The target is a DUF2017 family protein from an Actinomycetes bacterium, and the binder is a 71-residue minibinder.

Target sequence: MPGPFRRRKGKFTVSLGTGERELLAELCRQSRELIEDEDPSSDPSIARLFPAAYKDDPLRSLEFETNLGDSPRGGKLAAIDTLERTVESSELTEEELLTWMGAVNDFRLLLGTRIDIKEESAESDYPEGDPNHDSFQVYVYLTWLQDRMLRALGEPGVPGSVGGGR

Starting binder sequence: SFRELFDEIEEEIKKQNVKSVSELISLTRHFLKEYVKEYDDDDDDDFFFFYFEFTYYFVQLVTYFYREYLQ

Co-folded model of the target and the binder:
Amino acid sequence: MPGPFRRRKGKFTVSLGTGERELLAELCRQSRELIEDEDPSSDPSIARLFPAAYKDDPLRSLEFETNLGDSPRGGKLAAIDTLERTVESSELTEEELLTWMGAVNDFRLLLGTRIDIKEESAESDYPEGDPNHDSFQVYVYLTWLQDRMLRALGEPGVPGSVGGGR
Amino acid sequence: SFRELFDEIEEEIKKQNVKSVSELISLTRHFLKEYVKEYDDDDDDDFFFFYFEFTYYFVQLVTYFYREYLQ
Repeated sequence: MPGPFRRRKGKFTVSLGTGERELLAELCRQSRELIEDEDPSSDPSIARLFPAAYKDDPLRSLEFETNLGDSPRGGKLAAIDTLERTVESSELTEEELLTWMGAVNDFRLLLGTRIDIKEESAESDYPEGDPNHDSFQVYVYLTWLQDRMLRALGEPGVPGSVGGGR
Repeated sequence: SFRELFDEIEEEIKKQNVKSVSELISLTRHFLKEYVKEYDDDDDDDFFFFYFEFTYYFVQLVTYFYREYLQ
């Protein structure tokens, strides 16, 4: 089964076309600008990237993930920097692929919030001619890409672990 | 609750002495599916909701536990 990511001796081969790599690089630039220039409390898409600090225990579950450098914003920017730096690579370490997965996860949240993805949203809500049509197609692509990264990471050195299929 | 989901996964990671990202993903998927079953059953769009809301948290959980326990 040829997918864009395949495990090979503790690393992962990356088979993405030039257009896909350019898209990821552009998403890195756009997302960095949003995160650097926006106050999390004033933009709903940015606010959802940073867990609220008000309750006793949600911070424990998420702070360690975003605590690169001195701020949660810094952790997300560092992940974007890593993806951008490695976007042309044909091989990623396990940690790099996990970093890619986290960044793509954030791209999906930013984009989905902006085009107002809801539980009932479908392709018919974003037809050709709709200003958000292209953004929805990117969102669908990123969702597929994230699933492929998860599948590659979830494949053990042990055969038969294709469970979870959906 | 989400806190209970988090704590259950963490406890099981420690009990099983999880050492691979493949095991971590499998374990996290298991608990998240059980959590979604408690939430689910209302409507055909539950699967899409899972992609946006719970898949986001699934990736967050896997990334967090990888760095905490597999590094």

Structures and outcomes alike are computed, not measured, so every binding effect here is a prediction that could be wrong.

## Variant 1: Glu53 to Trp

The first swap was Glu53 to Trp, on the binder's third helix. Glu53 had formed a salt bridge with the target's Arg48. Affinity of the binder for the target was predicted to be maintained, with the starting design as reference, so the swap was not carried forward. Trp53 lay against the target's Arg48 and Leu109 instead. Its broad aromatic surface probably made up for the lost charge pair.

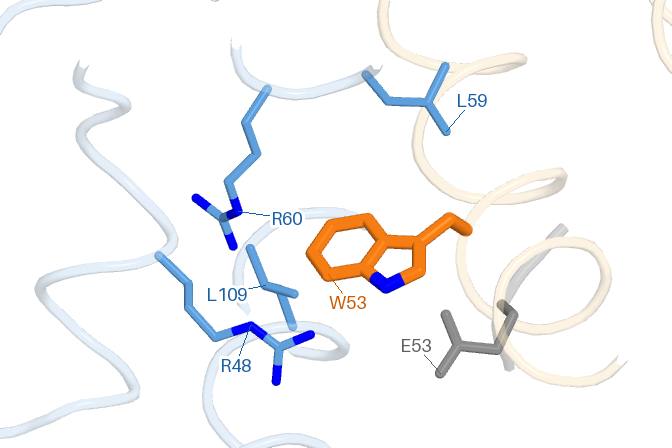
Glu53 to Trp, with the old side chain in gray, the new one in orange and target residues Arg48, Leu59, Arg60 and Leu109 in blue. The close-ups each come from a single predicted structure, whose polar contacts are dashed; a bond that most other predictions lack is treated as absent in the text.

## Variant 2: Gln71 to Ile

This swap changed the binder's last residue, Gln71, to Ile. Gln71 had hydrogen-bonded to the target's Glu95. Carrying Ile71, the complex was predicted to be about as stable as the best design so far, still the starting one, which stayed in place. Ile71 kept only a faint contact with Glu95, and the binder settled slightly differently. The hydrogen bond at this chain end probably contributed little.

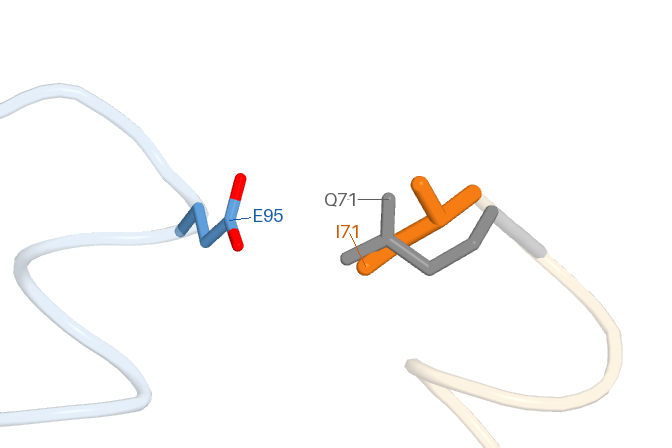
Gln71 to Ile beside the target's Glu95.

## Variant 3: Phe6 to Glu

Here Phe6, on the first helix, became Glu. The Phe had only grazed the target's Arg60. A quick pass on this swap: it was predicted to help binding, and by a large margin. Glu6 was carried forward. It rested against the target's Thr66, while the binder shifted and its Phe48 and Tyr51 gained contacts with Glu120 and Glu119. These contacts don't fully explain so large a gain, but a charged side chain probably suits this lightly used, polar edge better than a greasy ring.

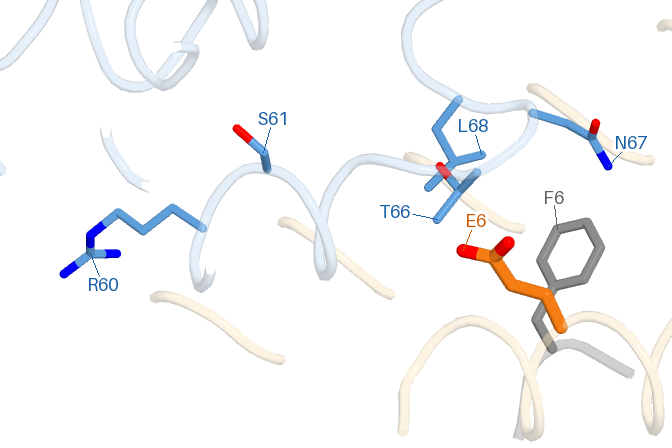
Phe6 to Glu, with target residues Arg60, Ser61, Thr66, Asn67 and Leu68.

## Variant 4: Phe49 to Tyr and Tyr66 to Ser

Two swaps came together: Phe49 to Tyr, in the loop before helix three, and Tyr66 to Ser, near that helix's end. Phe49 had made slight contact with the target's Glu119. Tyr66 had hydrogen-bonded to Glu94 and packed against Glu94 and Leu98. With both introduced, what we would expect to see is looser binding, so neither was kept. Tyr49 had no lasting contact, and Ser66 reached only Leu98. Losing the Tyr66 ring and its Glu94 contacts is a likely reason, though the pair was not separated.

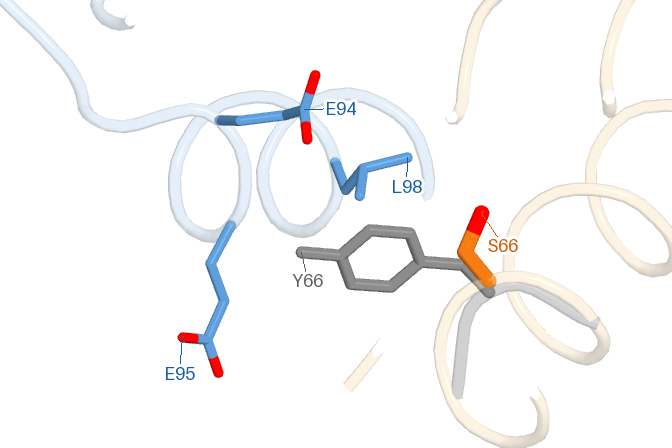
Tyr66 to Ser, with target residues Glu94, Glu95 and Leu98.

## Variant 5: Arg3 to Ala and Tyr56 to Leu

Next came Arg3 to Ala, on helix one, and Tyr56 to Leu, on helix three. Arg3 had only brushed the target's Glu65. Tyr56 had sat against Asn105 and Leu109, with hydrogen bonds to Lys76 and Asp106. Once both swaps were considered, binding was expected to stay level with the best design so far, which was left unchanged. Ala3 touched nothing, while Leu56 packed against Leu62, Asn105, Arg108 and Leu109. That wider packing may have offset the lost hydrogen bonds.

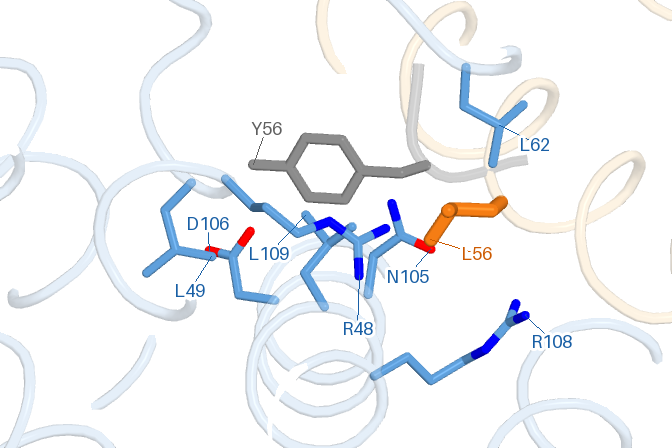
Tyr56 to Leu, with target residues Arg48, Leu49, Leu62, Asn105, Asp106, Arg108 and Leu109.

## Variant 6: Phe48 to Tyr and Gln60 to Tyr

This variant changed Phe48, in the loop, and Gln60, on helix three, both to Tyr. Phe48 had packed against the target's Glu119 and Glu120, while Gln60 had touched Leu68, Lys76 and Asn105 lightly. Binding with the two swaps was predicted to worsen badly, and neither was kept. Tyr48 lost its contacts, Tyr60 kept a trace of Asn105, and binder residues Glu6, Phe52 and Tyr64 each lost a contact as the binder moved. The contacts can't say which swap did the harm.

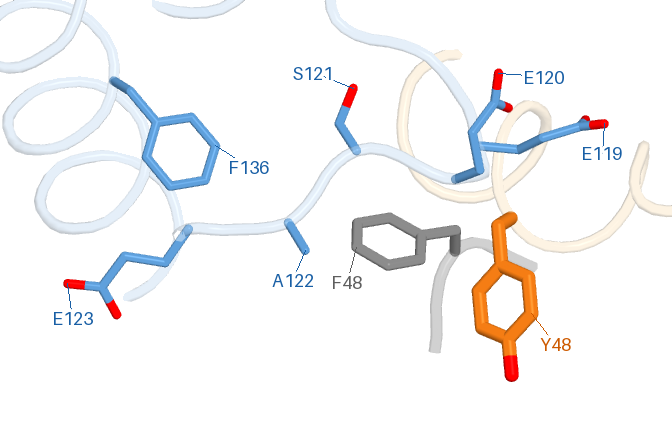
Phe48 to Tyr, with target residues Glu119, Glu120, Ser121, Ala122, Glu123 and Phe136.

## Variant 7: Tyr56 to Arg and Tyr57 to Ile

Two neighbors on helix three changed: Tyr56 to Arg and Tyr57 to Ile. Tyr56 had the contacts described in variant 5, and Tyr57 had packed against the target's Leu68. Affinity was predicted to decrease sharply against the best design so far, which remained as it was. Arg56 gained a salt bridge with the target's Glu63 but came close to Arg48, and Ile57 made only slight contacts. Repulsion between the two positive charges may have contributed, though Ile57 can't be ruled out.

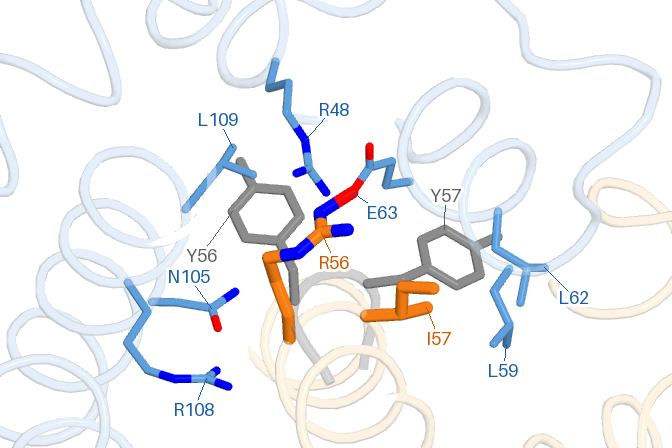
Tyr56 to Arg and Tyr57 to Ile, with target residues Arg48, Leu59, Leu62, Glu63, Asn105, Arg108 and Leu109.

## Variant 8: Phe50 to Gly and Phe52 to Arg

These two swaps sat where the loop runs into helix three: Phe50 to Gly and Phe52 to Arg. Phe50 had made no lasting contact. Phe52 had packed against the target's Arg48, Arg108, Leu109, Gly112, Ile117 and Tyr139. Carrying both, the complex was predicted to be more stable than the best design so far, a plain gain, and both were carried forward. Arg52 packed against Ile117, Glu119 and Tyr139, and its side chain hydrogen-bonded to the backbone of Lys118 and Glu119. A positive charge probably suits this acidic stretch, though Gly50 may have helped too.

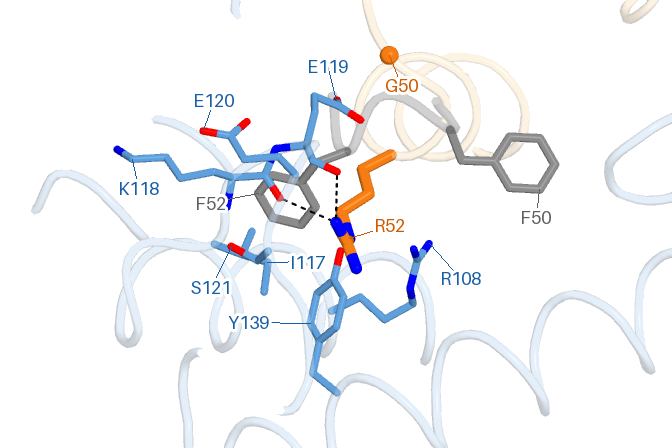
Phe50 to Gly and Phe52 to Arg, with target residues Arg108, Ile117, Lys118, Glu119, Glu120, Ser121 and Tyr139.

## Variant 9: Tyr56 to Met

Tyr56 was now swapped alone, to Met. In the new best design, Tyr56 packed against the target's Arg108 and Leu109 and hydrogen-bonded to Tyr139 and the backbone of Arg108. A quick pass on this swap: it was predicted to hurt binding, and severely. Tyr56 stayed. Met56 packed only against Leu109, and binder residues Glu53 and Tyr66 lost their polar contacts with Arg48 and Glu94. Met's side chain can't replace the hydroxyl's hydrogen bonds, which is probably part of the cost.

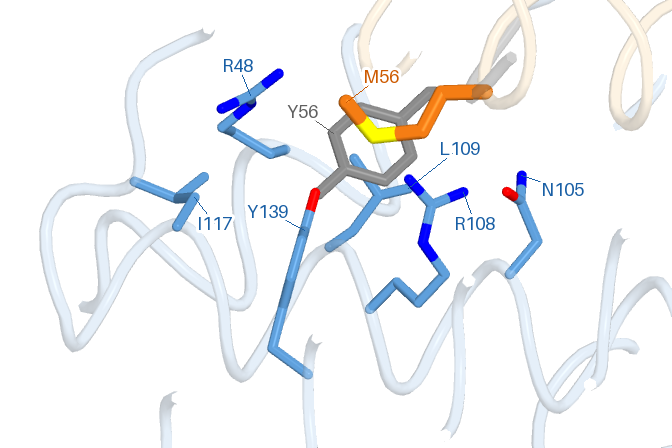
Tyr56 to Met, with target residues Arg48, Asn105, Arg108, Leu109, Ile117 and Tyr139.

## Variant 10: Glu6 to Leu and Arg29 to Leu

Two charged residues became Leu: Glu6 on helix one and Arg29 on helix two. Neither had a lasting contact with the target in the best design so far. If we introduce both, what we would expect to see is looser binding, so both were dropped. Leu6 gained packing against the target's Leu68, Leu29 touched nothing, and the binder's Thr55 lost its hydrogen bond to Arg108. The new greasy contact evidently didn't compensate, but the two swaps can't be told apart.

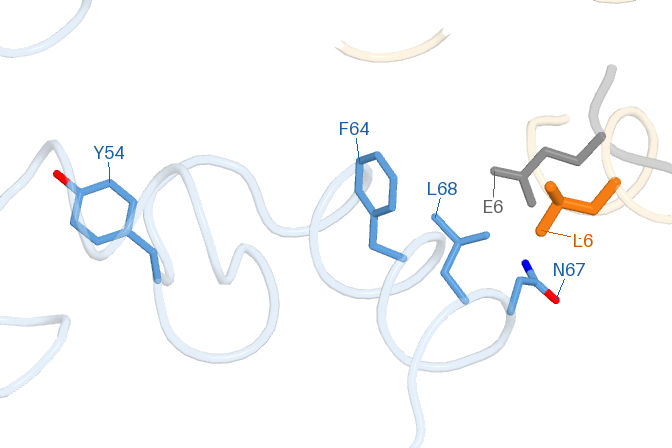
Glu6 to Leu, with target residues Tyr54, Phe64, Asn67 and Leu68.

## Variant 11: Val21 to Ala

Val21, on helix two, was trimmed to Ala. It had packed against the target's Glu94, Leu98 and Leu153. Once this variant was considered, binding was expected to stay level with the best design so far, and Val21 was kept. Ala21 held on to Leu153 alone, while Glu6 gained a hydrogen bond to the backbone of the target's Leu68 and other contacts were reshuffled. The small loss of greasy surface here was probably absorbed by those changes.

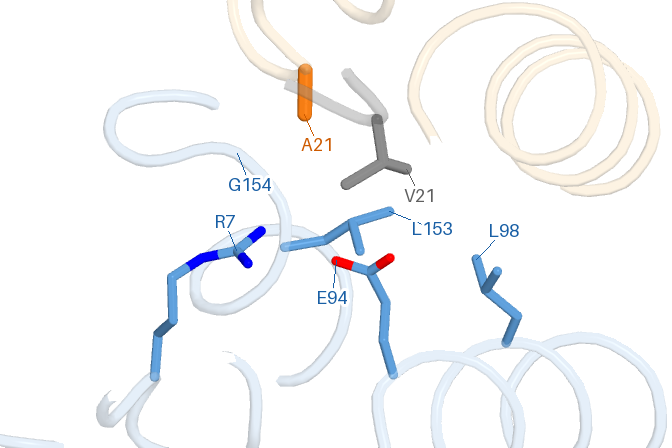
Val21 to Ala, with target residues Arg7, Glu94, Leu98, Leu153 and Gly154.

## Variant 12: Val21 to Ile and Tyr56 to Asp

Val21 was now enlarged to Ile, together with Tyr56 to Asp. Both original residues had the contacts given in variants 11 and 9. Binding with the pair was predicted to worsen greatly, and neither was carried forward. Ile21 kept Glu94 and Leu153. Asp56 formed salt bridges with the target's Arg48 and Arg108, yet the binder's Glu53 lost its own bridge to Arg48. Asp56 may simply have competed with Glu53 for that charge while giving up Tyr's ring, though Ile21's share is unknown.

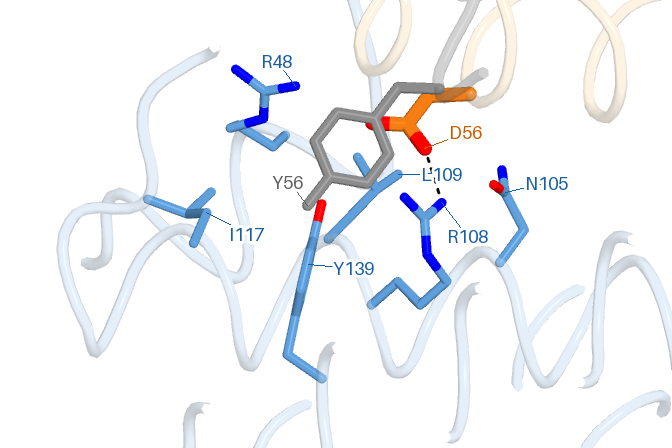
Tyr56 to Asp, with target residues Arg48, Asn105, Arg108, Leu109, Ile117 and Tyr139.

## Variant 13: Arg52 to Phe

This swap returned Arg52 to Phe while leaving Gly50 in place. Arg52 had the contacts with Ile117, Lys118, Glu119 and Tyr139 won in variant 8. Affinity was predicted to decrease greatly against the best design so far, so Arg52 stayed. Phe52 packed against the target's Arg48, Arg108, Leu109, Gly112 and Tyr139, with the binder placed differently on the target. Phe has no charge to offer Glu119, which probably matters.

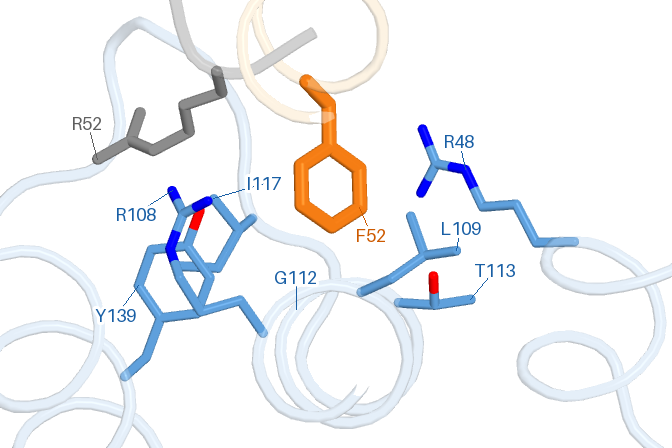
Arg52 to Phe, with target residues Arg48, Arg108, Leu109, Gly112, Thr113, Ile117 and Tyr139.

## Variant 14: Glu53 to Asn

Glu53 was swapped again, this time to Asn. It had held a salt bridge with the target's Arg48, and its backbone had hydrogen-bonded to Glu119. Carrying Asn53, the complex was predicted to be less stable than the best design so far, and Glu53 was retained. Asn53 made no lasting contact, and neighboring Tyr51 and Arg52 lost hydrogen bonds around Lys118 and Glu119. Asn is uncharged, so it can't replace the salt bridge.

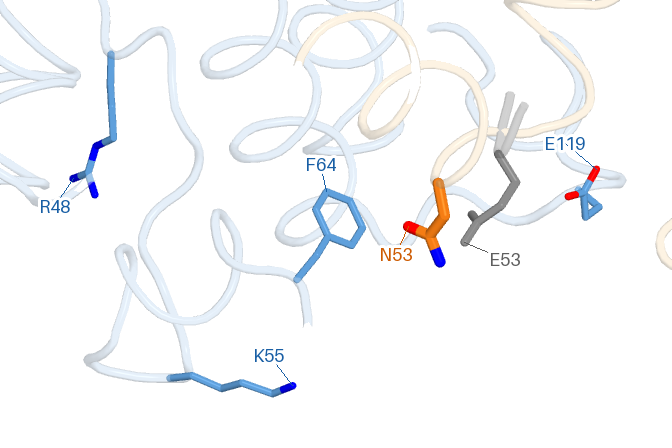
Glu53 to Asn, with target residues Arg48, Lys55, Phe64 and Glu119.

## Variant 15: Phe2 to Leu and Tyr66 to Arg

Phe2, on helix one, became Leu, and Tyr66 became Arg. Phe2 had just touched the target's Arg60. Tyr66 had hydrogen-bonded to Glu94 and packed against Glu94, Glu95 and Leu98. A quick pass on the pair: it was predicted to hurt binding badly, and both were dropped. Arg66 formed a salt bridge with Glu95 and kept Leu98, but lost Glu94, and the binder's Gln71 let go of Glu95. The new charge pair probably didn't repay the loss of Tyr's ring, though Leu2 came along with it.

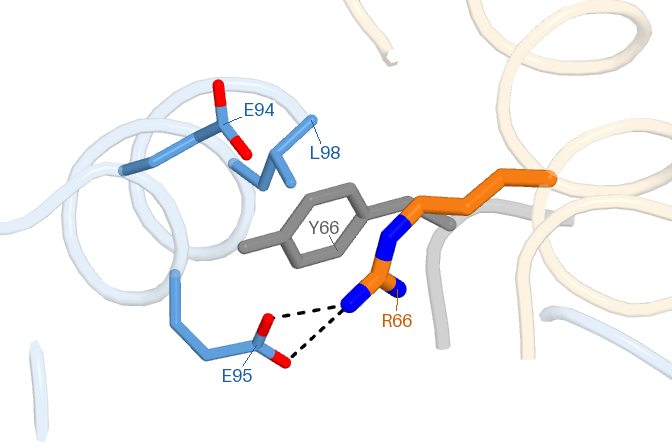
Tyr66 to Arg, with target residues Glu94, Glu95 and Leu98.

## Variant 16: Glu4 to Asp and Arg29 to Ile

These swaps were Glu4 to Asp, on helix one, and Arg29 to Ile, on helix two. Neither original residue had a lasting contact with the target. If we introduce them, what we would expect to see is much looser binding, and neither was kept. The new side chains made no lasting contact either. The binder shifted and Tyr66 lost its hydrogen bond to Glu94, but the contacts don't really explain so large a drop.

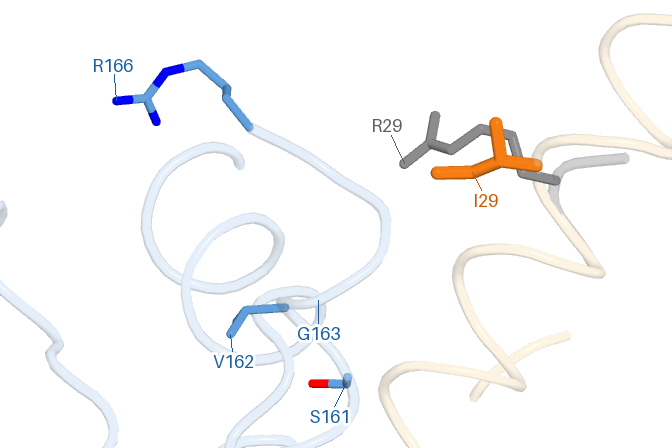
Arg29 to Ile, with target residues Ser161, Val162, Gly163 and Arg166.

## Variant 17: Glu6 to Val

Glu6 was swapped alone, to Val. It had no lasting contact in the best design so far. Once this variant was considered, binding was expected to decrease, and Glu6 stayed. Val6 had no lasting contact either, while binder residues Val21, Glu53 and Gln71 lost contacts with Leu98, Glu119 and Glu95. A greasy side chain at this polar edge is probably a poor fit.

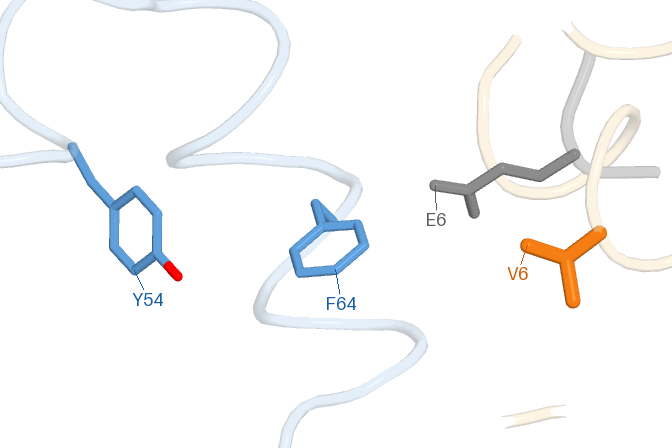
Glu6 to Val, with target residues Tyr54 and Phe64.

## Variant 18: Phe49 to Tyr and Val59 to Ser

Phe49 to Tyr returned, now with Val59 to Ser on helix three. Phe49 had grazed the target's Glu119, and Val59 had packed against Met101, Asn105 and Gln146. Binding with both was predicted to worsen greatly, so the best design so far stood. Tyr49 lost its light contact. Ser59 kept all three neighbors and added a hydrogen bond to Gln146, but binder residues Glu53, Tyr64 and Tyr66 lost contacts with Arg48, Leu68 and Glu94. Those losses may explain the drop, though not which swap caused them.

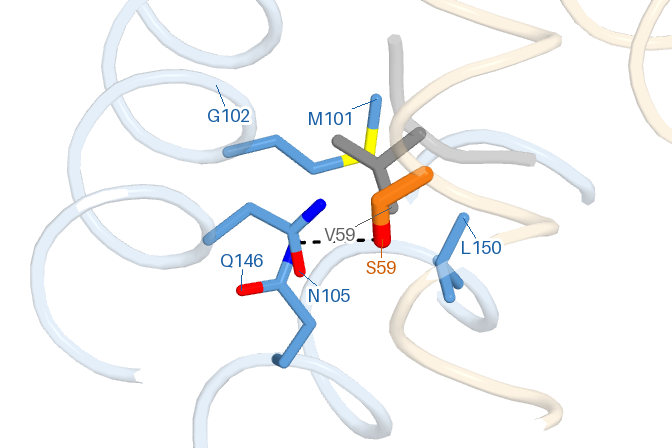
Val59 to Ser, with target residues Met101, Gly102, Asn105, Gln146 and Leu150.

## The final design

The best design overall was the one from variant 8, carrying Glu6, Gly50 and Arg52. It was predicted to bind far better than the starting design.

Final binder sequence: SFRELEDEIEEEIKKQNVKSVSELISLTRHFLKEYVKEYDDDDDDDFFFGYREFTYYFVQLVTYFYREYLQ

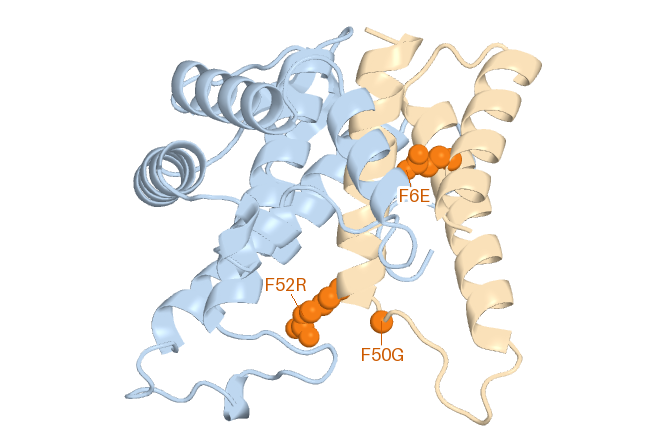
The whole final complex, with the target in pale blue, the binder in pale orange and the side chains that differ from the start as orange spheres.

## What this target wants from a binder

The predictions favor a third helix that carries most of the interface. At position 52, they favor a positive side chain that can reach the target's Ile117 to Glu119 stretch; going back to Phe was costly. Whether Gly50 helps by itself was never tested.

Position 53 favors a negative charge facing the target's Arg48. Trp matched it in the starting design, but Asn fell short later. Position 56 favors Tyr, which combines packing with hydrogen bonds near Arg108 and Tyr139. Met alone was costly, and Arg and Asp fared badly in company, although Leu held level in an earlier design alongside another swap.

Position 66 also seems to favor Tyr, set between Glu94 and Leu98, since Ser and Arg both came with losses, each beside a second swap. Val59 and the loop's Phe48 look worth keeping, with the same doubt.

On helix two, position 21 needs only a small greasy side chain, as Ala did about as well as Val. On helix one, position 6 favors Glu over Phe or Val, even without a lasting contact. Arg29 is best left alone until it is tested by itself.

What to avoid, on these predictions, is greasy side chains at the polar edge near position 6, and trading Tyr56 or Tyr66 for a new salt bridge: the variants that did so gained a charge pair and were still predicted to bind far worse.